# Reading a nanobody interface on a CENP-V/GFA protein

The starting design is a 121-residue nanobody that sets its CDR3 loop against a largely aromatic surface of its target, a CENP-V/GFA domain-containing protein from Gammaproteobacteria.

Target sequence: MKGQCHCGNVKLEIPEVTETGTSCNCSVCSRYGAIWGYFTKADVTLTIGDGGLSSYCYGDKSISFNFCKVCGGLTHYSSTTHGAGERLAVNYRMFGPDVLEQIRIRHFDGAATWKYLD

Starting nanobody: QVQLQESGGGVVGPGGSLRLACAFSGRGFEYYSMAWFRQTPGEERDFVAAISPSGDSTSYGDFVEGRFTITRDNAKNTVNLQMNFLKPEDTADYYCAARRRSTPDPADIYWGQGTQVTVSS

Predicted starting complex, target first:
Amino acid sequence: MKGQCHCGNVKLEIPEVTETGTSCNCSVCSRYGAIWGYFTKADVTLTIGDGGLSSYCYGDKSISFNFCKVCGGLTHYSSTTHGAGERLAVNYRMFGPDVLEQIRIRHFDGAATWKYLD
Amino acid sequence: QVQLQESGGGVVGPGGSLRLACAFSGRGFEYYSMAWFRQTPGEERDFVAAISPSGDSTSYGDFVEGRFTITRDNAKNTVNLQMNFLKPEDTADYYCAARRRSTPDPADIYWGQGTQVTVSS
């Protein structure tokens, strides 16, 4: 399954669409409106065009939120060298409305109770 | 590697008090939000309380009704839950949990082994 930012500079390929996607209400995620699909770096084929990426890290800098440098789309987040993990989460908004209609969006209360609300 | 160890559970009468403790082993305690959850057999874990990395912000489950207080000591790498006015409905296994505020991934929550609280009439 293929997705991309609006301008096409950043392209993602995942092995399959997951049954659920996650909407987290934490301060960072609520501002971006991302719908997360959880994968590993090995699962996702990432193609970055000449425009490059912009990145945002905060806190202990264990993860990086990544944006297309051209159109500003939040395409994915990944573990940094500080985090030493293999996580790559795609933003399902990059895969279009048809893919979004296939997944069940679960709301995760990351800000307060650390629970899925469904 | 983060490890959490709870203590302070036990048996108490209705209206009594207990103080739970959670010892955090690992690096970077100051980057973790800490929480307490509880679970009765056959049920999902239920949220009890959470505290921000600095200790400036706390939240509680609705059933707490002002009876519990979560605190942390970043110098000692500990989190406590003071439980007052205990009811039989508070009987459960109590779990300490840790999560970095920078990650939205629920799989990045660390859990302790649990400590049993029994409130018997």
């Amino acid at each position: 399954m293929k997705g991309q930012c609006h301008c096409g500079n950043v392209k993602l390929e995942i092995p399959e669409v997951t049954e659920t996607g996650t909407s987290c209400n934490c301060s960072v995620c609520s501002r971006y409106g991302a719908i997360w699909g959880y994968f590993t770096k090995a699962d996702v084929t990432l193609t970055i065009g000449d425009g490059g990426l912009s990145s945002y890290c905060y806190g202990d800098k264990s993860i990086s939120f990544n944006f297309c440098k051209v159109c500003g789309g939040l395409t994915h987040y990944s573990s940094t060298t500080h985090g030493a993990g293999e996580r790559l989460a795609v933003n399902y908004r990059m895969f279009g409305p048809d893919v979004l209609e296939q997944i069940r969006i679960r709301h995760f209360d990351g800000a307060a109770t650390w629970k899925y609300l469904d | 590697q983060v490890q959490l160890q709870e203590s302070g559970g036990g048996v108490v009468g209705p209206g009594g008090s207990l103080r739970l403790a959670c010892a955090f082993s690992g690096r970077g305690f100051e980057y973790y939000s800490m929480a307490w959850f509880r679970q009765t057999p056959g049920e999902e874990r239920d949220f009890v309380a959470a505290i921000s990395p600095s200790g400036d912000s706390t939240s509680y489950g609705d059933f707490v009704e002002g009876r519990f207080t979560i605190t942390r000591d970043n110098a000692k790498n500990t989190v406590n839950l003071q439980m007052n006015f205990l009811k039989p409905e508070d009987t459960a296994d109590y779990y300490c949990a840790a999560r970095r505020r920078s990650t939205p991934d629920p799989a990045d929550i660390y859990w302790g082994q649990g400590t049993q609280v029994t409130v018997s009439s």

Binder Pro104 and Pro106 rest among the target's aromatic rings, while CDR1, CDR3 and framework residues surround target Trp114. Salt bridges join binder Asp46, Arg100 and Asp105 to target Lys115, Asp60 and Arg87, respectively.

Every structure and outcome here is a model's prediction, untested by experiment. Numbering runs sequentially along each chain, without an antibody scheme. Each round changes the binder and is compared with the best design so far.

## Round 1

Problem: CDR1's Tyr32 makes no lasting target contact, and CDR3's Arg101 forms a backbone hydrogen bond with target Tyr58. What does Tyr32→Leu + Arg101→Val do?

Solution: Computed binding goes up, and both changes stay. Leu32 remains off the interface and Val101 only grazes Tyr58, but binder Phe47 gains target Ala112 and Pro104 gains target Phe65. The loops may settle better.

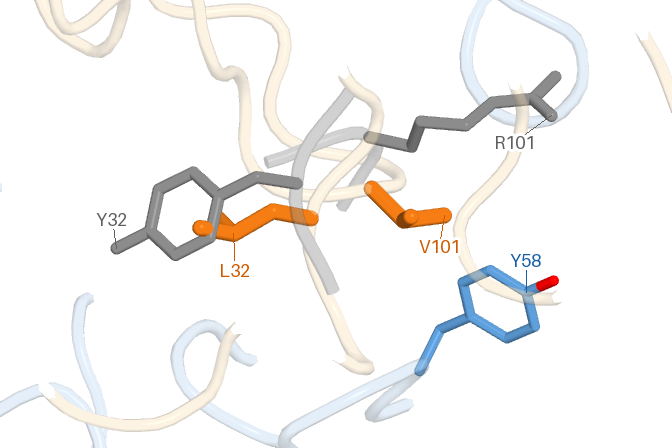
Arg101→Val + Tyr32→Leu with target Tyr58, showing old side chains in gray, new ones in orange and target residues in blue. Dashes in these pictures mark polar contacts in a single prediction; the text goes by what most predictions agree on, which may be fewer bonds.

## Round 2

Problem: CDR1's Tyr31 lies against target Gly59 and Asp60, and CDR3's Ala97 against target Trp114. How does Tyr31→Asn + Ala97→Tyr fare?

Solution: It is predicted to bind far more weakly and cannot be placed reliably. Asparagine may cover too little, or tyrosine may crowd Trp114.

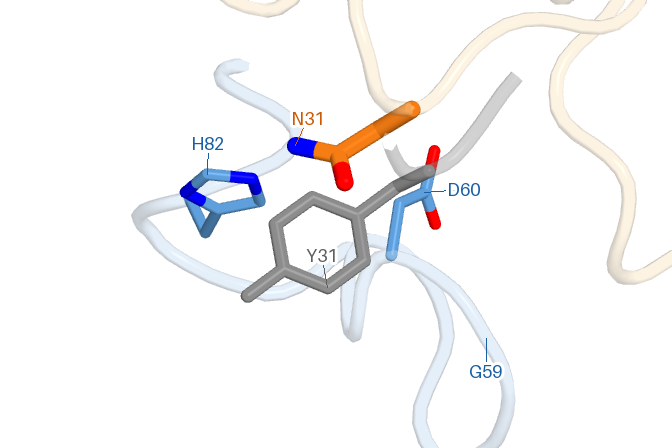
Tyr31→Asn with target Gly59, Asp60 and His82.

## Round 3

Problem: In CDR3, Ala98 grazes target Trp114, while Pro104 nestles among target Cys24, Cys29, Trp36, Phe65 and Tyr77. What follows from Ala98→Ser + Pro104→Leu?

Solution: The pair is computed to be unfavorable, with an uncertain binding position. Proline's compact, rigid ring may suit this hydrophobic pocket, though Ser98 could also contribute.

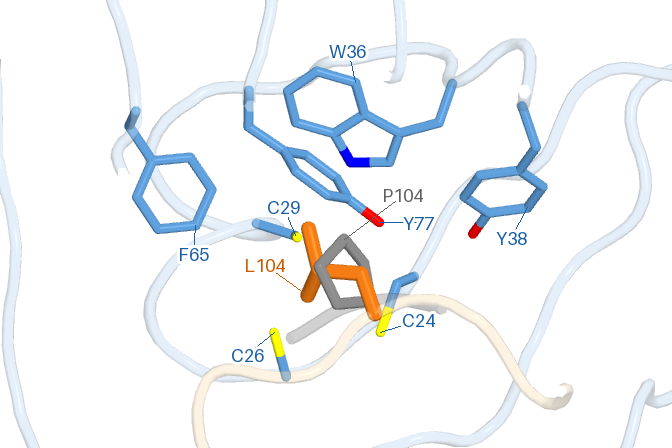
Pro104→Leu with target Cys24, Cys29, Trp36, Phe65 and Tyr77.

## Round 4

Problem: CDR1's Ser33 touches target Trp114, and CDR3's Asp105 meets target Tyr38 and Arg87. What about Ser33→Asn + Asp105→Glu?

Solution: This design is predicted to bind more tightly and is carried forward. Asn33 still touches Trp114. Glu105 keeps the Arg87 salt bridge and trades Tyr38 for a hydrogen bond to target Tyr77. Binder Arg99 shifts from target Gly110 to Phe108, and Arg100 adds a hydrogen bond to target Ser62. The new polar links may help.

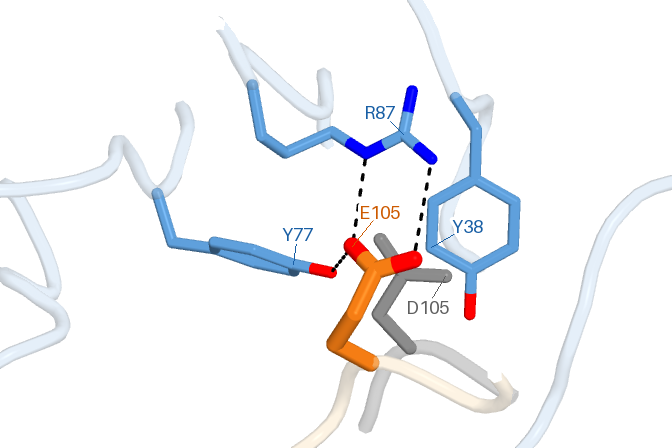
Asp105→Glu with target Tyr38, Tyr77 and Arg87.

## Round 5

Problem: CDR3's Arg99 lies against target Phe108 and Trp114, and Arg100 engages target Asp60 and Ser62. Where does Arg99→Lys + Arg100→Ser lead?

Solution: Computed binding drops sharply. Lys99 keeps both aromatic partners, but Ser100 offers only a hydrogen bond to Asp60. The lost salt bridge is a likely cause.

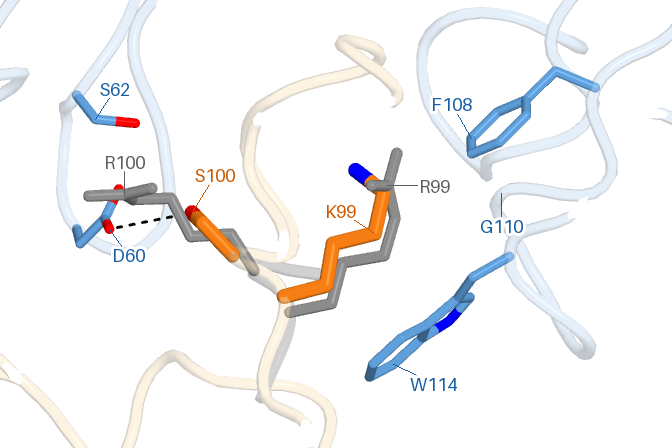
Arg99→Lys + Arg100→Ser with target Asp60, Ser62, Phe108 and Trp114.

## Round 6

Problem: Ala98 grazes target Trp114, and Thr103, further along CDR3, brushes target Cys24, Cys26 and Ile63. What does Ala98→Asp + Thr103→Ala bring?

Solution: By the model, it is much less likely to bind, and no dependable arrangement emerges. A charge at the base of CDR3 may disturb the loop.

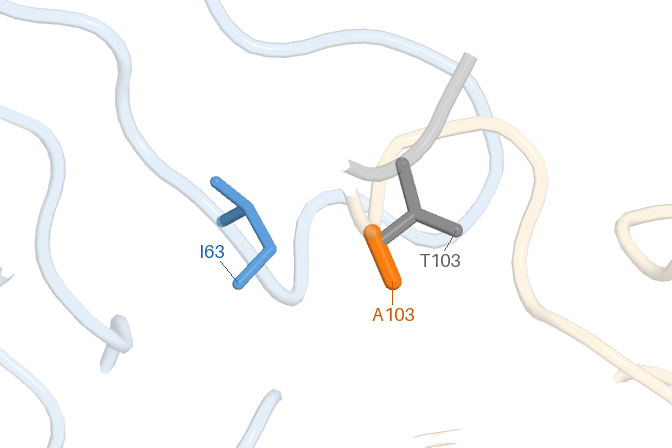
Thr103→Ala with target Ile63.

## Round 7

Problem: Arg100 pairs with target Asp60, and Pro106 sits against target Tyr38, Phe108 and Tyr116. How does Arg100→Trp + Pro106→Gly compare?

Solution: It is computed to be strongly unfavorable, with no reliable placement. Tryptophan cannot form the salt bridge and glycine gives the aromatic rings little to touch, so either could be responsible.

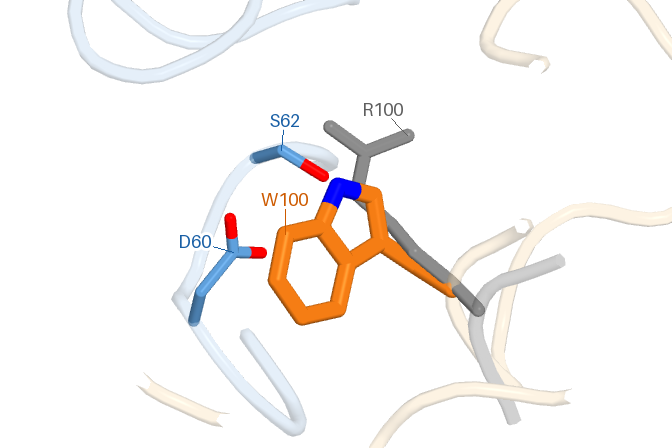
Arg100→Trp with target Asp60 and Ser62.

## Round 8

Problem: CDR1's Met34 only skims target Trp114, as Thr103 does target Ile63. What happens with Met34→Phe + Thr103→Leu?

Solution: Predicted binding is far weaker, and the docking is uncertain. Such light contacts explain little, though added bulk may distort either loop.

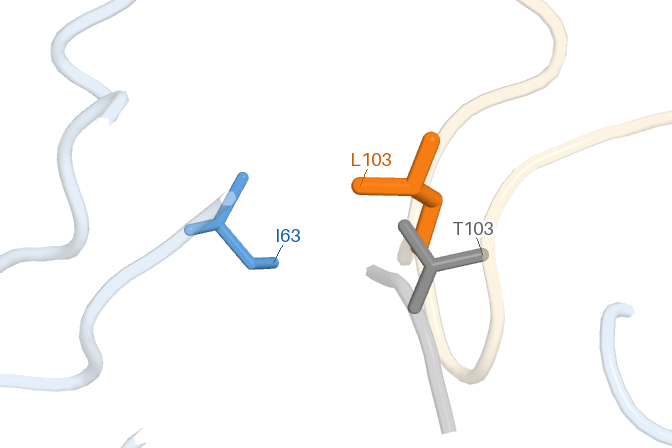
Thr103→Leu with target Ile63.

## Round 9

Problem: Pro104 touches target Trp36, Ile63, Phe65 and Tyr77, and Pro106 touches target Tyr38, Phe108 and Tyr116. What comes of Pro104→Thr + Pro106→Lys?

Solution: Computed binding falls steeply, and the model cannot settle on a position. Replacing both rings probably loosens the loop and puts polar groups against a hydrophobic surface.

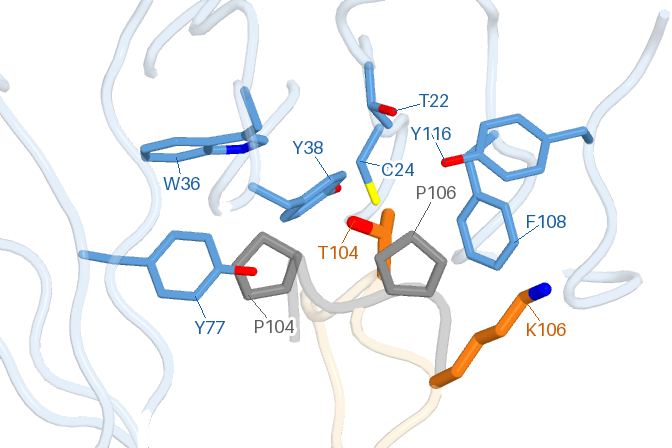
Pro104→Thr + Pro106→Lys, overlaid on the earlier design's pose, with target Trp36, Tyr38, Tyr77, Phe108 and Tyr116.

## Round 10

Problem: Tyr31 rests on target Gly59, and Arg99 on target Phe108 and Trp114. How does Tyr31→Gln + Arg99→Ile turn out?

Solution: The model finds binding much less likely and gives no trustworthy arrangement. Glutamine lacks tyrosine's flat ring, and isoleucine lacks the positive charge that can favor aromatic neighbors. Either may matter.

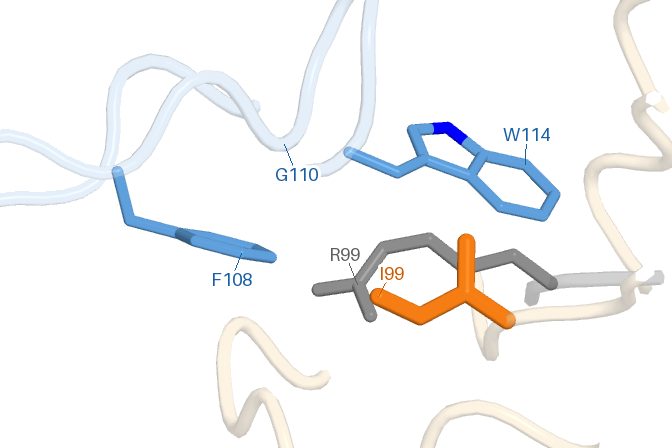
Arg99→Ile with target Phe108, Gly110 and Trp114.

## Round 11

Problem: Arg99 contacts target Phe108 and Trp114, while Thr103 brushes target Cys24, Cys26 and Ile63. What does Arg99→Lys + Thr103→Ala do?

Solution: Computed binding goes down. Lys99 keeps Trp114 but trades Phe108 for target Gly110, and Ala103 still makes only faint contact. Binder Pro104 loses target Ile63 and Phe65, and Pro106 loses target Tyr38, suggesting a shifted loop. The milder decline hints that Ser100 and Asp98 contributed in rounds 5 and 6.

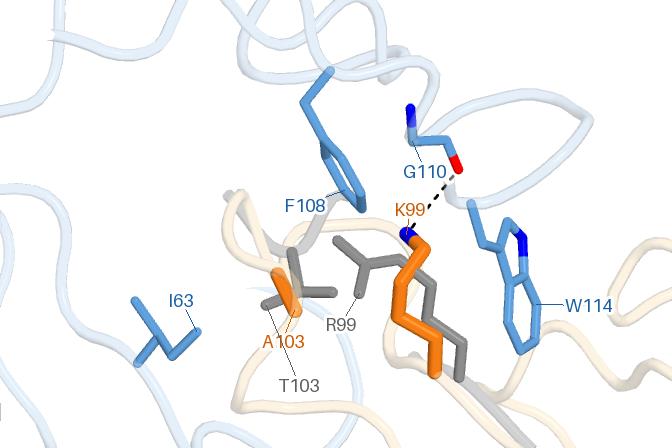
Arg99→Lys + Thr103→Ala with target Ile63, Phe108, Gly110 and Trp114.

## Round 12

Problem: In CDR1, Asn33 touches target Trp114 and Met34 skims it. What is the effect of Asn33→Ile + Met34→Ile?

Solution: Much weaker binding is predicted. Ile33 still meets Trp114, and Ile34 loses only a marginal contact, so the contacts do not explain the drop.

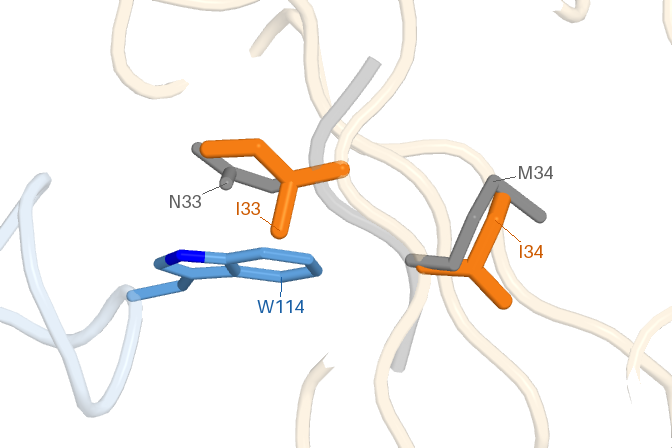
Asn33→Ile + Met34→Ile with target Trp114.

## Round 13

Problem: CDR1's Arg27 has no regular target partner, while Glu105 bonds with target Tyr77 and Arg87. What about Arg27→Met + Glu105→Asp?

Solution: Computed binding is essentially unchanged, and the pair is not kept. Met27 stays off the interface, and Asp105 holds the Arg87 salt bridge without the Tyr77 hydrogen bond. Charge may matter more than length here.

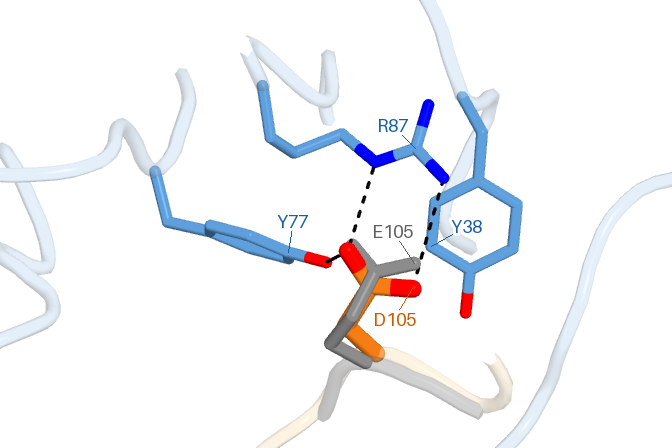
Glu105→Asp with target Tyr38, Tyr77 and Arg87.

## Round 14

Problem: Thr103 brushes target Cys24, Cys26 and Ile63, and Glu105 bonds with target Tyr77 and Arg87. How does Thr103→Ser + Glu105→Asp fare?

Solution: The pair is computed to be favorable and is carried forward. Ser103 keeps the same light contacts, and Asp105 holds both bonds. Comparison with round 13 hints that serine helps, perhaps by keeping a hydroxyl with less bulk, but it is never tested alone.

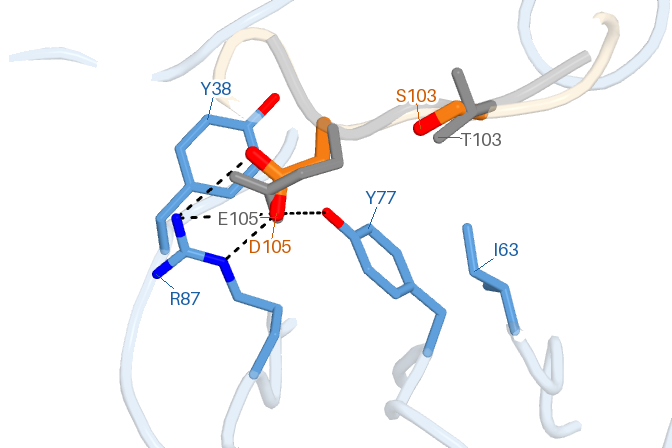
Glu105→Asp + Thr103→Ser with target Tyr38, Ile63, Tyr77 and Arg87.

## Round 15

Problem: Arg99 lies along target Phe108 and Trp114, and Arg100 bonds with target Asp60 and Ser62. What follows from Arg99→Asn + Arg100→His?

Solution: Binding becomes far less likely by the model, and the placement is doubtful. Both replacements are shorter and largely uncharged, so they probably cannot sustain those interactions.

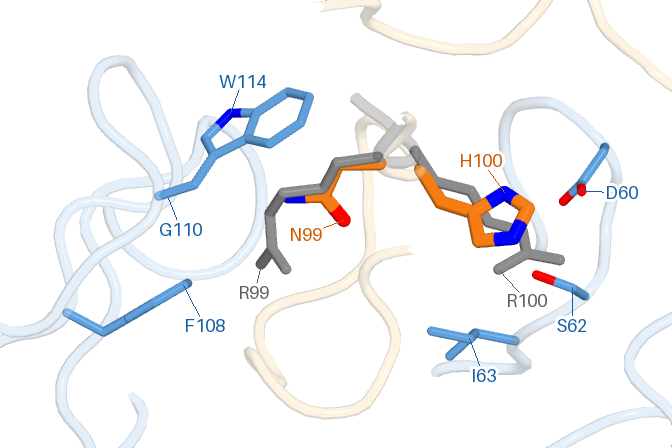
Arg100→His + Arg99→Asn with target Asp60, Ser62, Phe108 and Trp114.

## Round 16

Problem: Tyr31 covers target Gly59 and Asp60, and Ser103 grazes target Cys24, Cys26 and Ile63. Where does Tyr31→Asn + Ser103→Arg lead?

Solution: It is predicted to bind much more weakly, with no convincing docking. Arginine may be too large here, although Asn31 could also account for the loss.

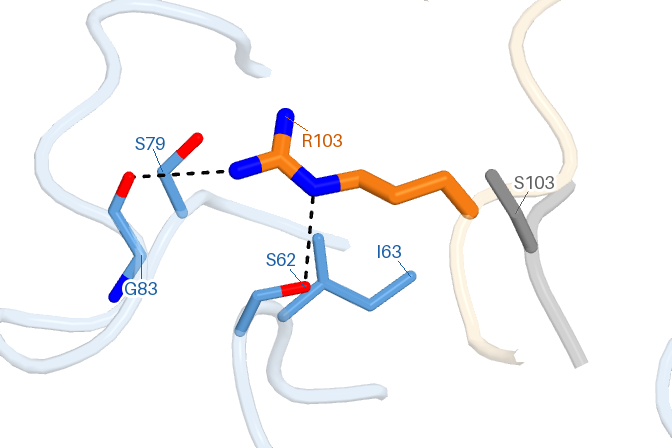
Ser103→Arg with target Ser62, Ile63, Ser79 and Gly83.

## Round 17

Problem: Tyr31 covers target Gly59 and Asp60, and CDR3's Ile109 leans on target Trp114. What does Tyr31→Asn + Ile109→Phe bring?

Solution: Computed binding goes down steeply. Phe109 keeps Trp114, but Asn31 loses steady contact. Hydrogen bonds from binder Arg45 to target Lys115 and binder Asp105 to target Tyr77 also disappear. The missing tyrosine ring is a plausible cause, though phenylalanine may shift the fit.

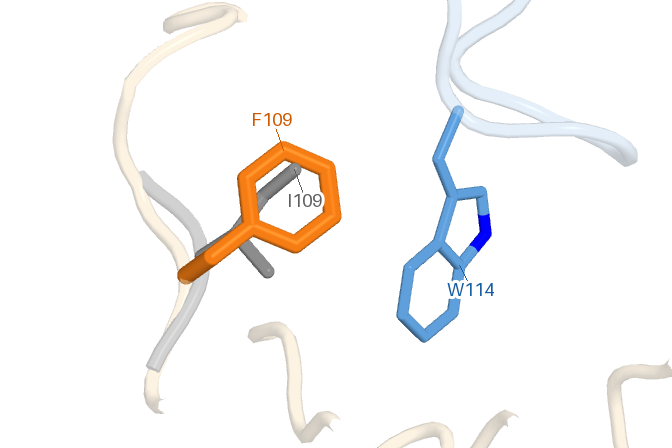
Ile109→Phe with target Trp114.

## Round 18

Problem: Ser103 grazes target Ile63, while Pro104 sits among target Trp36, Ile63, Phe65 and Tyr77. What happens with Ser103→Pro + Pro104→Gly?

Solution: The pair is computed to be very unfavorable. Pro103 takes over Ile63, Phe65 and Tyr77, but not Trp36, and Gly104 keeps only the backbone hydrogen bond to target Tyr38. A proline one place earlier apparently fills the pocket less well.

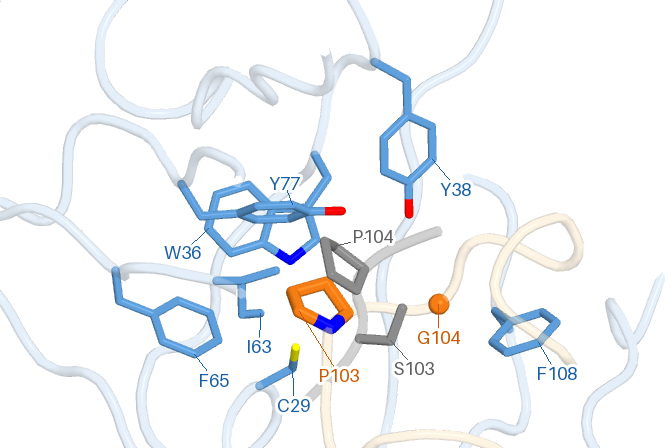
Pro104→Gly + Ser103→Pro, with the old binder overlaid on the new pose, beside target Trp36, Tyr38, Ile63, Phe65 and Tyr77.

## What this target wants

The best design comes from round 14 and carries Tyr32→Leu + Ser33→Asn + Arg101→Val + Thr103→Ser, with position 105 back at aspartate. It is predicted to bind far more tightly than the start, with moderate confidence in the modelled interface.

Final nanobody: QVQLQESGGGVVGPGGSLRLACAFSGRGFEYLNMAWFRQTPGEERDFVAAISPSGDSTSYGDFVEGRFTITRDNAKNTVNLQMNFLKPEDTADYYCAARRVSSPDPADIYWGQGTQVTVSS

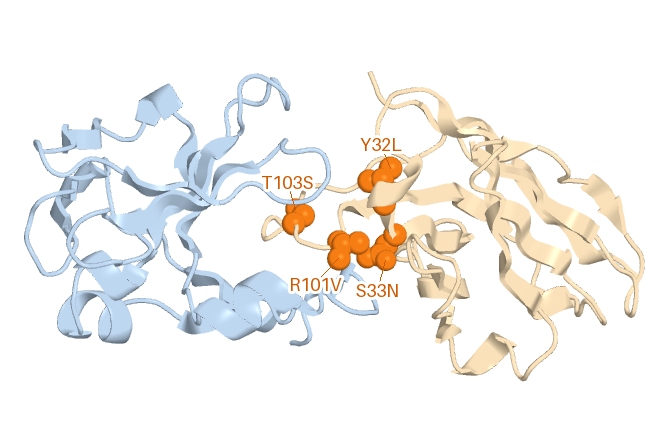
The whole final complex, with the target pale blue, the binder pale orange and side chains that differ from the start as orange spheres.

The predictions favor prolines at binder positions 104 and 106 against the target's aromatic strands. Around them, they favor Arg99 along target Phe108 and Trp114, Arg100 paired with target Asp60, an acid at 105 for target Arg87, and a small hydroxyl side chain at 103. Binder Tyr31 covers target Gly59 and Asp60, while Asn33, Ala35, Phe37, Ala97 and Ile109 enclose target Trp114.

They disfavor replacing those prolines, arginines or Tyr31, adding bulk at 97, 103 or 109, and altering Met34 or Ala98. Because every change comes paired with another, each single-position preference remains an inference.